Substitutions in a minibinder for a HesB-like protein

A glutamate on one strand of the target, flanked by binder arginines and hydrophobic side chains, marks this site on a putative HesB-like domain-containing protein from Bacillales. All structures and binding outcomes here are predictions from modeled complexes, not measurements.

Target sequence: MNLTIEGKNYLMQVMEGQAPKLLRFYGTEGCCGVNVQVEIAEPTMQDTVQLVDGLEIAIQDQVIPILKDVTIHAEEEDGQMGLVLQGYSPTSC

Starting binder, 93 residues: PRRERRARRALRLLIRVLRRLKSKRARRYLREARRLVRDNPRAREMADLAEETWRRLRAGEEVDAVYLPYGPEKRFILLLGEGLLGEEEEDDQ

In silico complex, binder last:
């Protein structure tokens, strides 16, 4: 998993003061397999905490293979910053 | 491209709804967003997710993020923690 400069800068700002909560990726059952979801929460027993460019990110074990080559980017829409997962393509049903 | 431009416009309207939880215009923005994506199942899902999130946040529930799919490989993850969105709208917005 990788992080753009924009993604890192945004996440550093967002995650300030959130400890012990981390940006957490997890999976939910979808019609075509596991869908990746995100929250800000403490890691669970099903998670691996990865250090990505100096940031701790919690990743549920089942979605690690899905996110291995994904890059976390950040973009602005209508004056609001948000995250964009580059290289993640959920299967349509 | 026309479908994708409409979905991105809908995304911007839905961000306005979530930035201004008490906005008197929120239902209008929701209707317009849904109109723009009427023939786009992925973007209709985005509108459903945004409306559900809006109702939960107004009810005082904690929602940390919402995943807004606005295209085949395009999604915007809006982080909803304190200080991550605009202030709540009051009566005289």
């Amino acid at each position: 998993m990788n992080l753009t400069i924009e993604g890192k800068n945004y996440l550093m700002q967002v995650m300030e003061g959130q400890a012990p909560k981390l940006l957490r990726f997890y999976g939910t059952e979808g019609c075509c397999g596991v869908n990746v979801q995100v929250e800000i929460a403490e890691p669970t027993m099903q998670d691996t905490v990865q250090l990505v460019d100096g940031l701790e990110i919690a990743i549920q074990d089942q979605v690690i293979p899905i996110l291995k080559d994904v890059t976390i980017h950040a973009e602005e829409e209508d004056g609001q910053m948000g995250l964009v997962l580059q290289g993640y393509s959920p299967t349509s049903c | 491209p026309r479908r994708e431009r409409r979905a991105r416009r809908a995304l911007r309207l839905l961000i306005r709804v979530l930035r201004r939880l008490k906005s008197k215009r929120a239902r209008r923005y929701l209707r317009e967003a849904r109109r723009l994506v009427r023939d786009n199942p992925r973007a209709r899902e985005m509108a459903d997710l945004a409306e559900e999130t809006w109702r939960r946040l107004r009810a005082g529930e904690e929602v940390d993020a919402v995943y807004l799919p606005y295209g085949p490989e395009k999604r915007f993850i809006l982080l909803l923690g304190e200080g991550l969105l605009g202030e709540e709208e009051e009566d005289d917005q």

That glutamate is target Glu77. The binder's first helix lies against it, while the binder's second strand pairs with the target backbone at Leu83. Each step alters the parent sequence, meaning the best binder so far.

Problem 1. Do serine in place of Pro1, leucine in place of Asp64 and glycine in place of Ile77 damage the interface?

Solution. Yes, binding likely suffers, so the parent stays. Ile77 touched target Val38, Leu83 and Leu85, whereas glycine only grazes Leu83, and the binder shifts. Leu64 keeps contact with target Ile40 but not Glu39, and position 1 has no lasting partner.

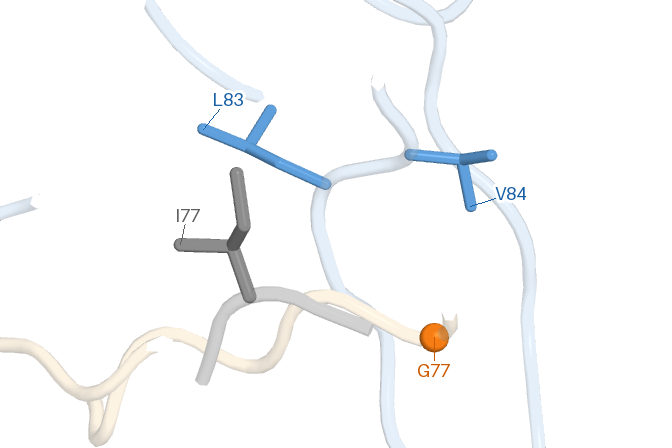
Glycine in place of Ile77 near target Leu83 and Val84, with the parent overlaid on the new pose (old side chain gray, new orange, target blue). Throughout, dashed lines are the polar contacts of just the one model drawn; the text follows the consensus of the predictions, so the two can differ.

Problem 2. Does methionine in place of Tyr67 hurt binding?

Solution. No, it is predicted to help, and it is kept. Tyrosine only brushed target Tyr88, but methionine settles among target Phe25, Val36, Gln37, Val38 and Leu85. Its flexible chain probably fits this largely hydrophobic patch better than a rigid ring.

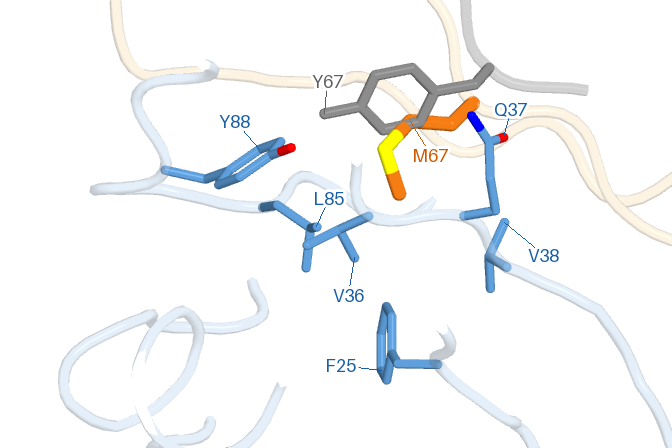
Methionine in place of Tyr67, with target Phe25, Val38, Leu85 and Tyr88.

Problem 3. Does methionine in place of Leu78 give better affinity than the parent sequence has?

Solution. Yes, predicted affinity improves, and Met78 carries forward. Both residues rest against target Gln80, so the local contact does not explain the gain. Elsewhere, binder Arg8 gains a salt bridge to target Glu75.

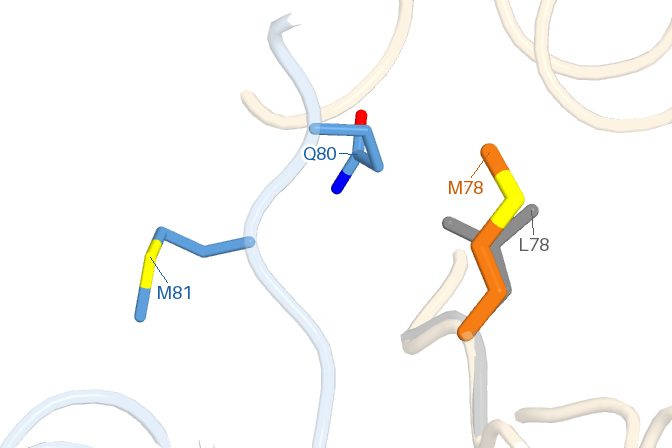
Methionine in place of Leu78, with target Gln80 and Met81.

Problem 4. Is glycine in place of Ile77 neutral on its own?

Solution. No, it is predicted to be highly detrimental and is dropped. The binder can no longer be placed reliably. Isoleucine covered target Phe25, Val38, Leu83 and Leu85; glycine removes that side chain and probably loosens the strand too.

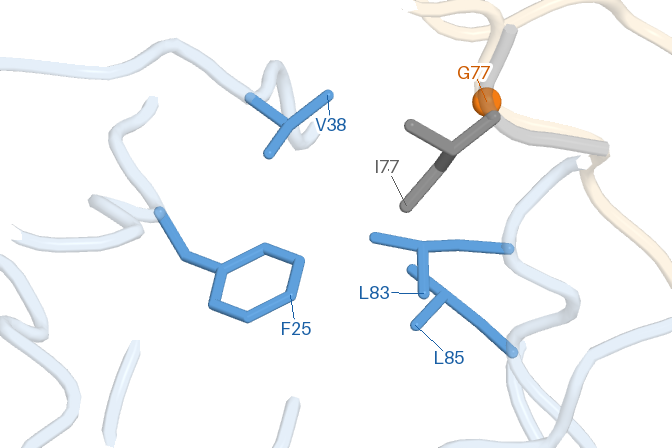
Glycine in place of Ile77, with target Phe25, Val38, Leu83 and Leu85.

Problem 5. Do leucine in place of Phe76, valine in place of Ile77, isoleucine in place of Leu79 and valine in place of Gly83 damage the interface?

Solution. Yes, binding likely suffers greatly, and none is kept. Leu76 loses target Glu77 and Val84, Val77 loses target Phe25, and Ile79 loses target Tyr10. This thinner packing seems to outweigh Val83's new contact with target Gln80.

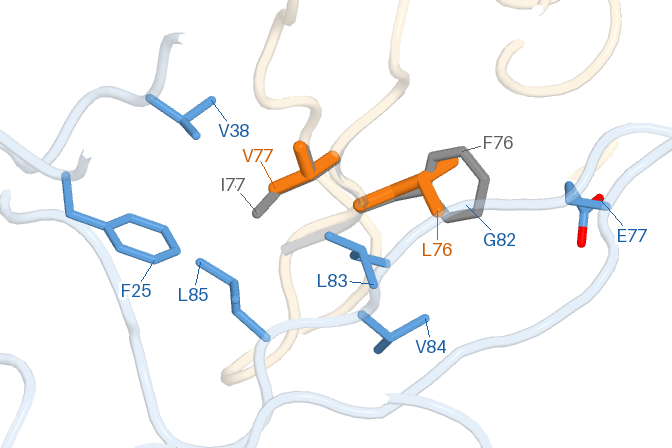
Valine in place of Ile77 and leucine in place of Phe76, with target Phe25, Glu77 and Val84.

Problem 6. Do phenylalanine in place of Ile15, leucine in place of Val66, phenylalanine in place of Tyr70 and tyrosine in place of Glu73 hurt binding?

Solution. Yes, predicted binding falls sharply, and the parent stays. No dependable complex emerges. Previously, Ile15 touched target Glu77 and Gln80, Tyr70 hydrogen-bonded to target Glu75, and Glu73 paired its backbone with target Gly87 and Tyr88. The blame cannot be apportioned.

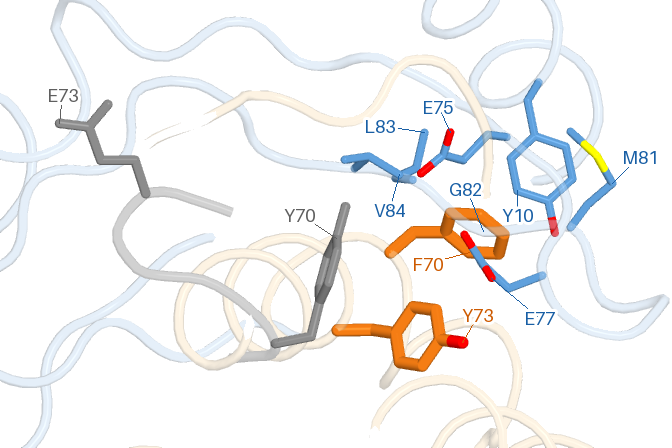
Tyrosine in place of Glu73 and phenylalanine in place of Tyr70, overlaid on the parent pose, with target Glu75 and Val84.

Problem 7. Do asparagine in place of Arg12 and Met78, and tyrosine in place of Glu73 and Ile77, improve affinity?

Solution. No, expected affinity is far poorer, and the set is discarded. The binder's placement becomes uncertain. Asparagine cannot reproduce Arg12's salt bridge to target Glu77, and tyrosine may be too large for Ile77's niche.

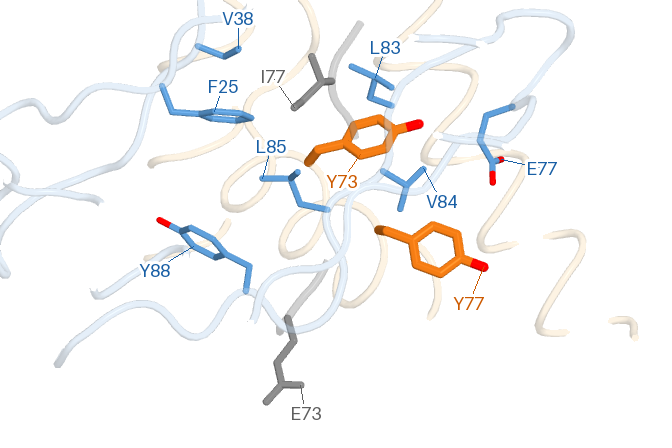
Tyrosine in place of Ile77 and Glu73, overlaid on the parent pose, with target Phe25, Leu85 and Tyr88.

Problem 8. Are valine in place of Ala47, aspartate in place of Glu73 and phenylalanine in place of Met78 neutral together?

Solution. No, they are predicted to be detrimental and are dropped. Asp73 keeps the backbone bonds to target Gly87 and Tyr88 but loses the packing there. Phe78 still meets target Gln80, and position 47 has no stable contact. The cause remains unclear.

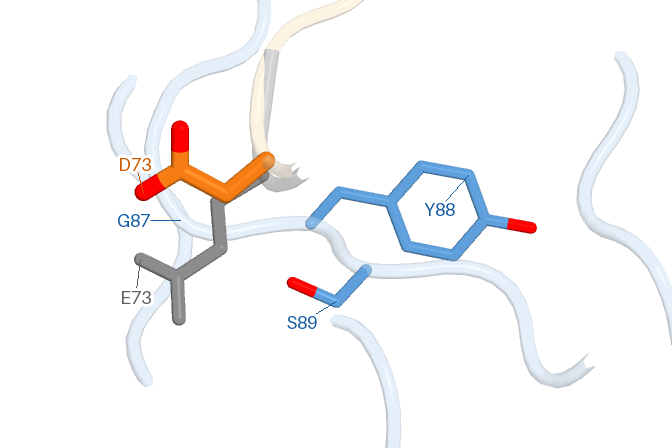
Aspartate in place of Glu73, with target Gly87, Tyr88 and Ser89.

Problem 9. Does tryptophan in place of Ile77 damage the interface?

Solution. Yes, binding likely suffers, so isoleucine stays. The binder shifts, the backbone bond to target Leu83 disappears, and tryptophan lies against target Glu75, Glu76, Glu77, Gly82 and Val84. The ring appears too bulky for the original niche.

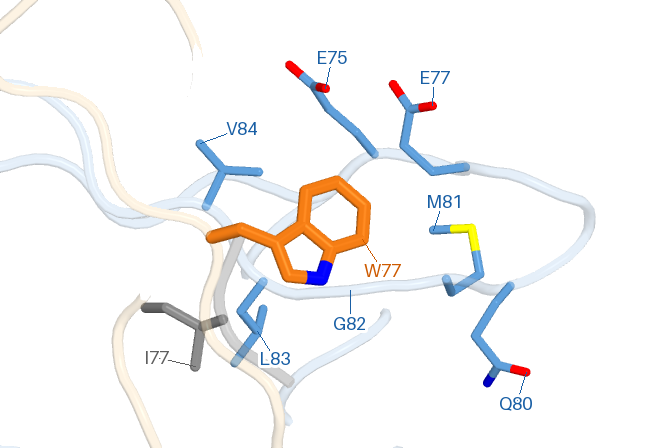
Tryptophan in place of Ile77, with target Glu75, Glu77 and Val84 and the parent overlaid on the new pose.

Problem 10. Do histidine in place of Arg12, methionine in place of Pro72 and leucine in place of Ile77 hurt binding?

Solution. Yes, modeled binding is much worse, and the parent stays. No convincing arrangement remains. Pro72 hardly met the target but may have stiffened its loop, while the other substitutions disturb a salt bridge and a close hydrophobic fit. Any could contribute.

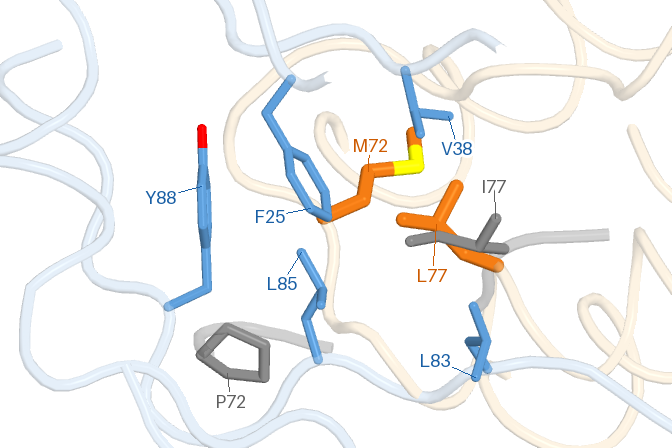
Leucine in place of Ile77 and methionine in place of Pro72, overlaid on the parent pose, with target Leu83, Leu85 and Tyr88.

Problem 11. Does lysine in place of Phe76 give better affinity?

Solution. No, predicted affinity is far poorer, so phenylalanine stays. Lysine forms a salt bridge with target Glu77 but gives up the ring's packing against target Glu77, Gly82 and Val84. Binder Arg8 also loses its salt bridges. Nonpolar coverage seems more valuable here than another positive charge.

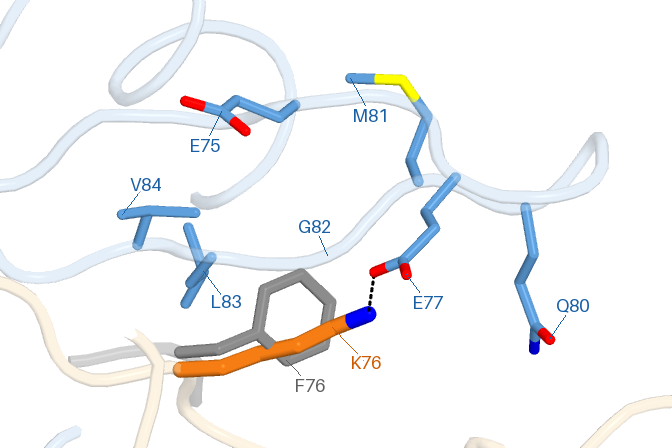
Lysine in place of Phe76, with target Glu77, Gly82 and Val84.

Problem 12. Is phenylalanine in place of Met78, with isoleucine in place of Leu79 and Leu80, a neutral change?

Solution. No, it is predicted to be strongly detrimental and is dropped. Phe78 retains target Gln80, Ile79 loses target Tyr10, and position 80 has no regular partner. Arg8's salt bridges also vanish, though these changes explain so large a drop only partly.

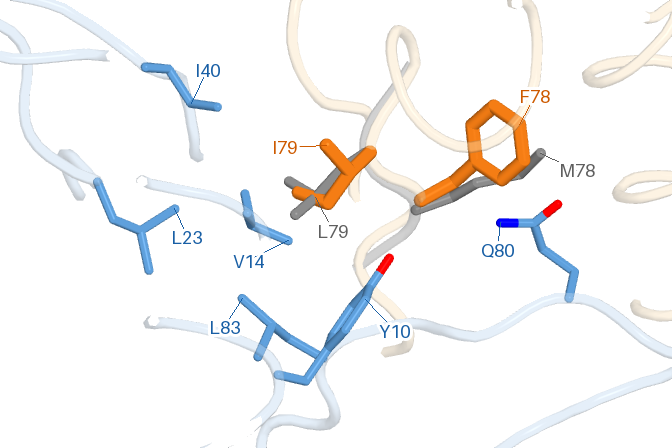
Isoleucine in place of Leu79 and phenylalanine in place of Met78, with target Tyr10, Val14 and Gln80.

Problem 13. Do arginine in place of Trp54, glutamate in place of Asp64, isoleucine in place of Leu79 and aspartate in place of Glu89 damage the interface?

Solution. No, binding likely holds, but without a gain the parent stays. Glu64 exchanges a like-charge neighbor, target Glu39, for a salt bridge with target Lys21. Ile79 trades target Tyr10 for Ile40, and positions 54 and 89 stay off the interface. Losses elsewhere, including Glu73's bond to target Gly87, may cancel any benefit.

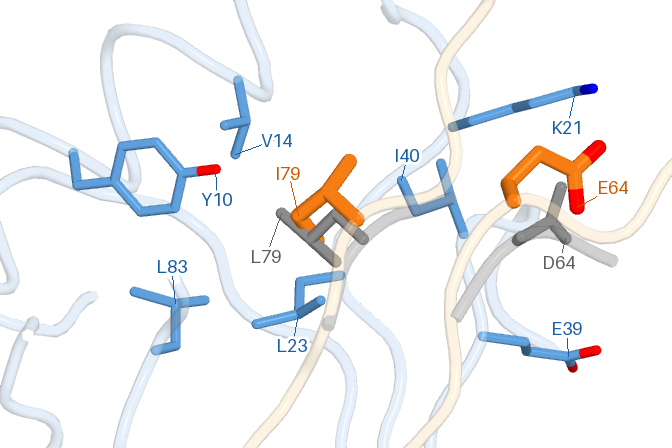
Isoleucine in place of Leu79 and glutamate in place of Asp64, with target Tyr10, Lys21 and Ile40.

Problem 14. Does phenylalanine in place of Glu73 hurt binding?

Solution. Yes, it is predicted to hurt badly and is discarded. Glu73 held its loop against target Gly87 and Tyr88, whereas the variant cannot be positioned with confidence. A bulky hydrophobic residue may disfavor that loop shape, which could also contribute in steps 6 and 7.

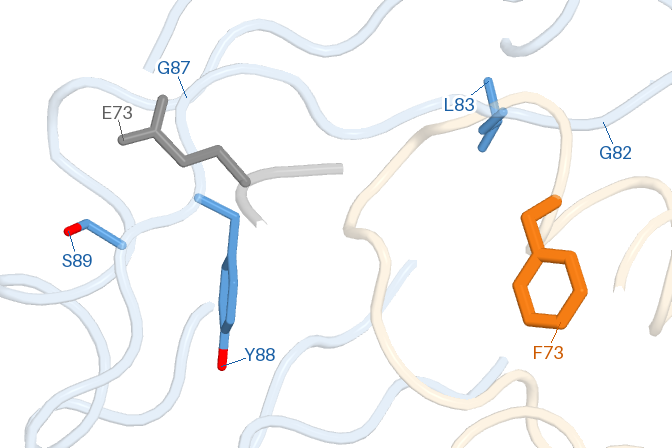
Phenylalanine in place of Glu73, overlaid on the parent pose, with target Gly87 and Tyr88.

Problem 15. Do tyrosine in place of Arg8, asparagine in place of Arg16, isoleucine in place of Glu73 and lysine in place of Phe76 improve affinity?

Solution. No, computed affinity is far poorer, and none is kept. There is no trustworthy bound arrangement. The arginines formed salt bridges with target Glu75, Glu77 and Asp78, and their removal accompanies Lys76, already unfavorable alone.

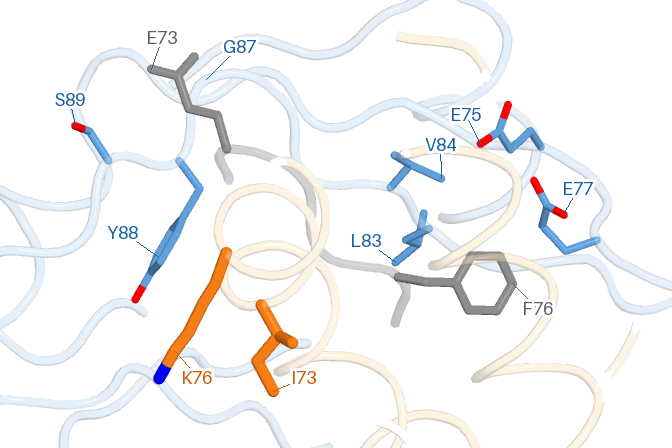
Lysine in place of Phe76 and isoleucine in place of Glu73, overlaid on the parent pose, with target Glu77 and Tyr88.

Problem 16. Are methionine in place of Glu45, asparagine in place of Leu49 and aspartate in place of Glu73 neutral together?

Solution. No, they are predicted to be beneficial, and all carry forward. From previously unengaged positions on the third helix, Met45 reaches target Asn35 and Asn49 skims target Gln37. Asp73 preserves the loop's backbone bonds. Since it also appeared in step 8, the helix substitutions may matter more, but nothing isolates them.

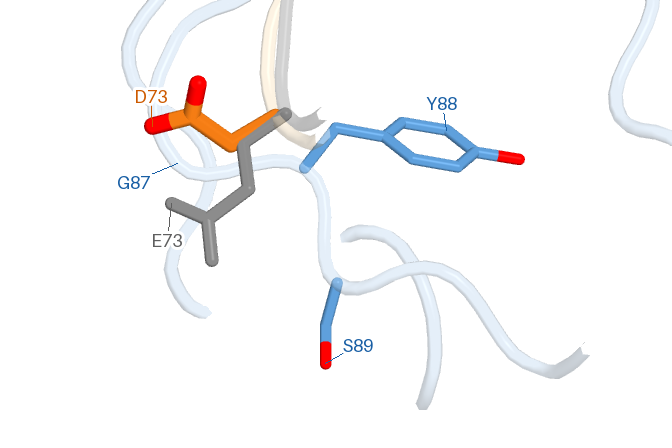
Aspartate in place of Glu73, with target Gly87, Tyr88 and Ser89.

Problem 17. Does alanine in place of Arg75 damage the interface?

Solution. No, binding likely holds, and the parent is retained. Alanine loses packing against target Leu85 but keeps the backbone bond to it and still touches target Tyr88. The long charged side chain appears dispensable.

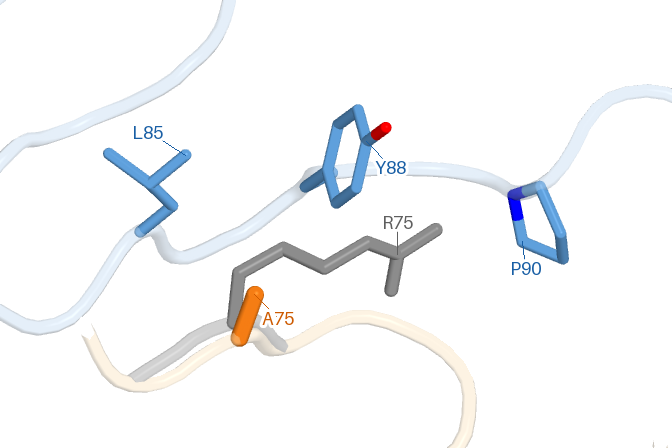
Alanine in place of Arg75, with target Leu85, Tyr88 and Pro90.

Problem 18. Do serine in place of Asp73 and Arg75, leucine in place of Met78 and methionine in place of Leu84 hurt binding?

Solution. No, they are predicted to help, and all are kept. Ser73 maintains the loop's backbone bonds, and Ser75 adds hydrogen bonding to the backbone of target Tyr88. Met84 reaches target Val14, Gln18 and Ile40, where the parent's leucine had no lasting contact. Leu78 reverses step 3 and still meets target Gln80. The credit belongs to the set.

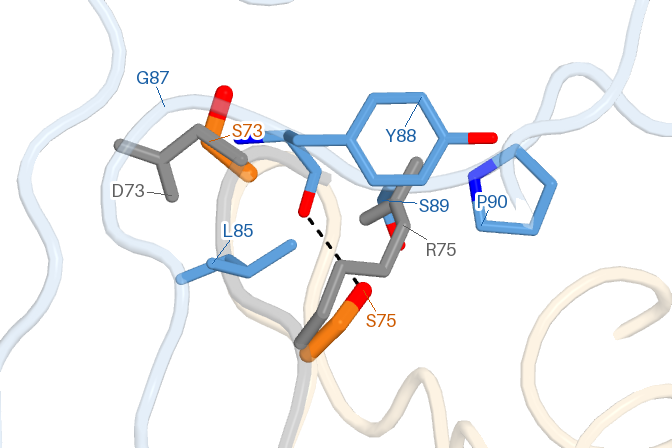
Serine in place of Arg75 and Asp73, with target Leu85, Gly87 and Tyr88.

The best design overall, predicted to bind far better than the start, is: PRRERRARRALRLLIRVLRRLKSKRARRYLREARRLVRDNPRARMMADNAEETWRRLRAGEEVDAVMLPYGPSKSFILLLGEGMLGEEEEDDQ

It differs from the start by Met45, Asn49, Met67, Ser73, Ser75 and Met84.

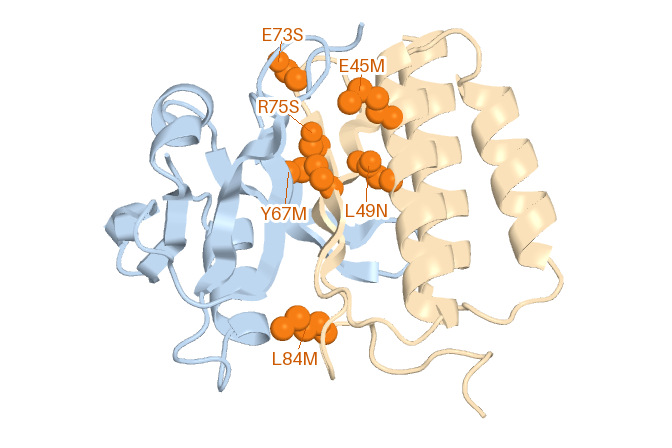
The final complex, with the target pale blue, the binder pale orange and side chains that differ from the start as orange spheres.

The predictions favor a binder strand paired with the target backbone, with binder Ile77 and Met67 covering the hydrophobic patch around target Val38 and Leu85. Binder Phe76 supplies a ring over target Gly82 and Val84, and binder Arg8, Arg12 and Arg16 complement the acidic target Glu75, Glu77 and Asp78. Positions 73 and 75 work largely through their backbones: polar residues suit the first, and small ones suffice at the second. Nonpolar binder residues Met45, Leu79 and Met84 extend the edges, although their separate contributions are untested. The predictions disfavor glycine or tryptophan at binder position 77, lysine at 76 and bulky hydrophobic residues at 73.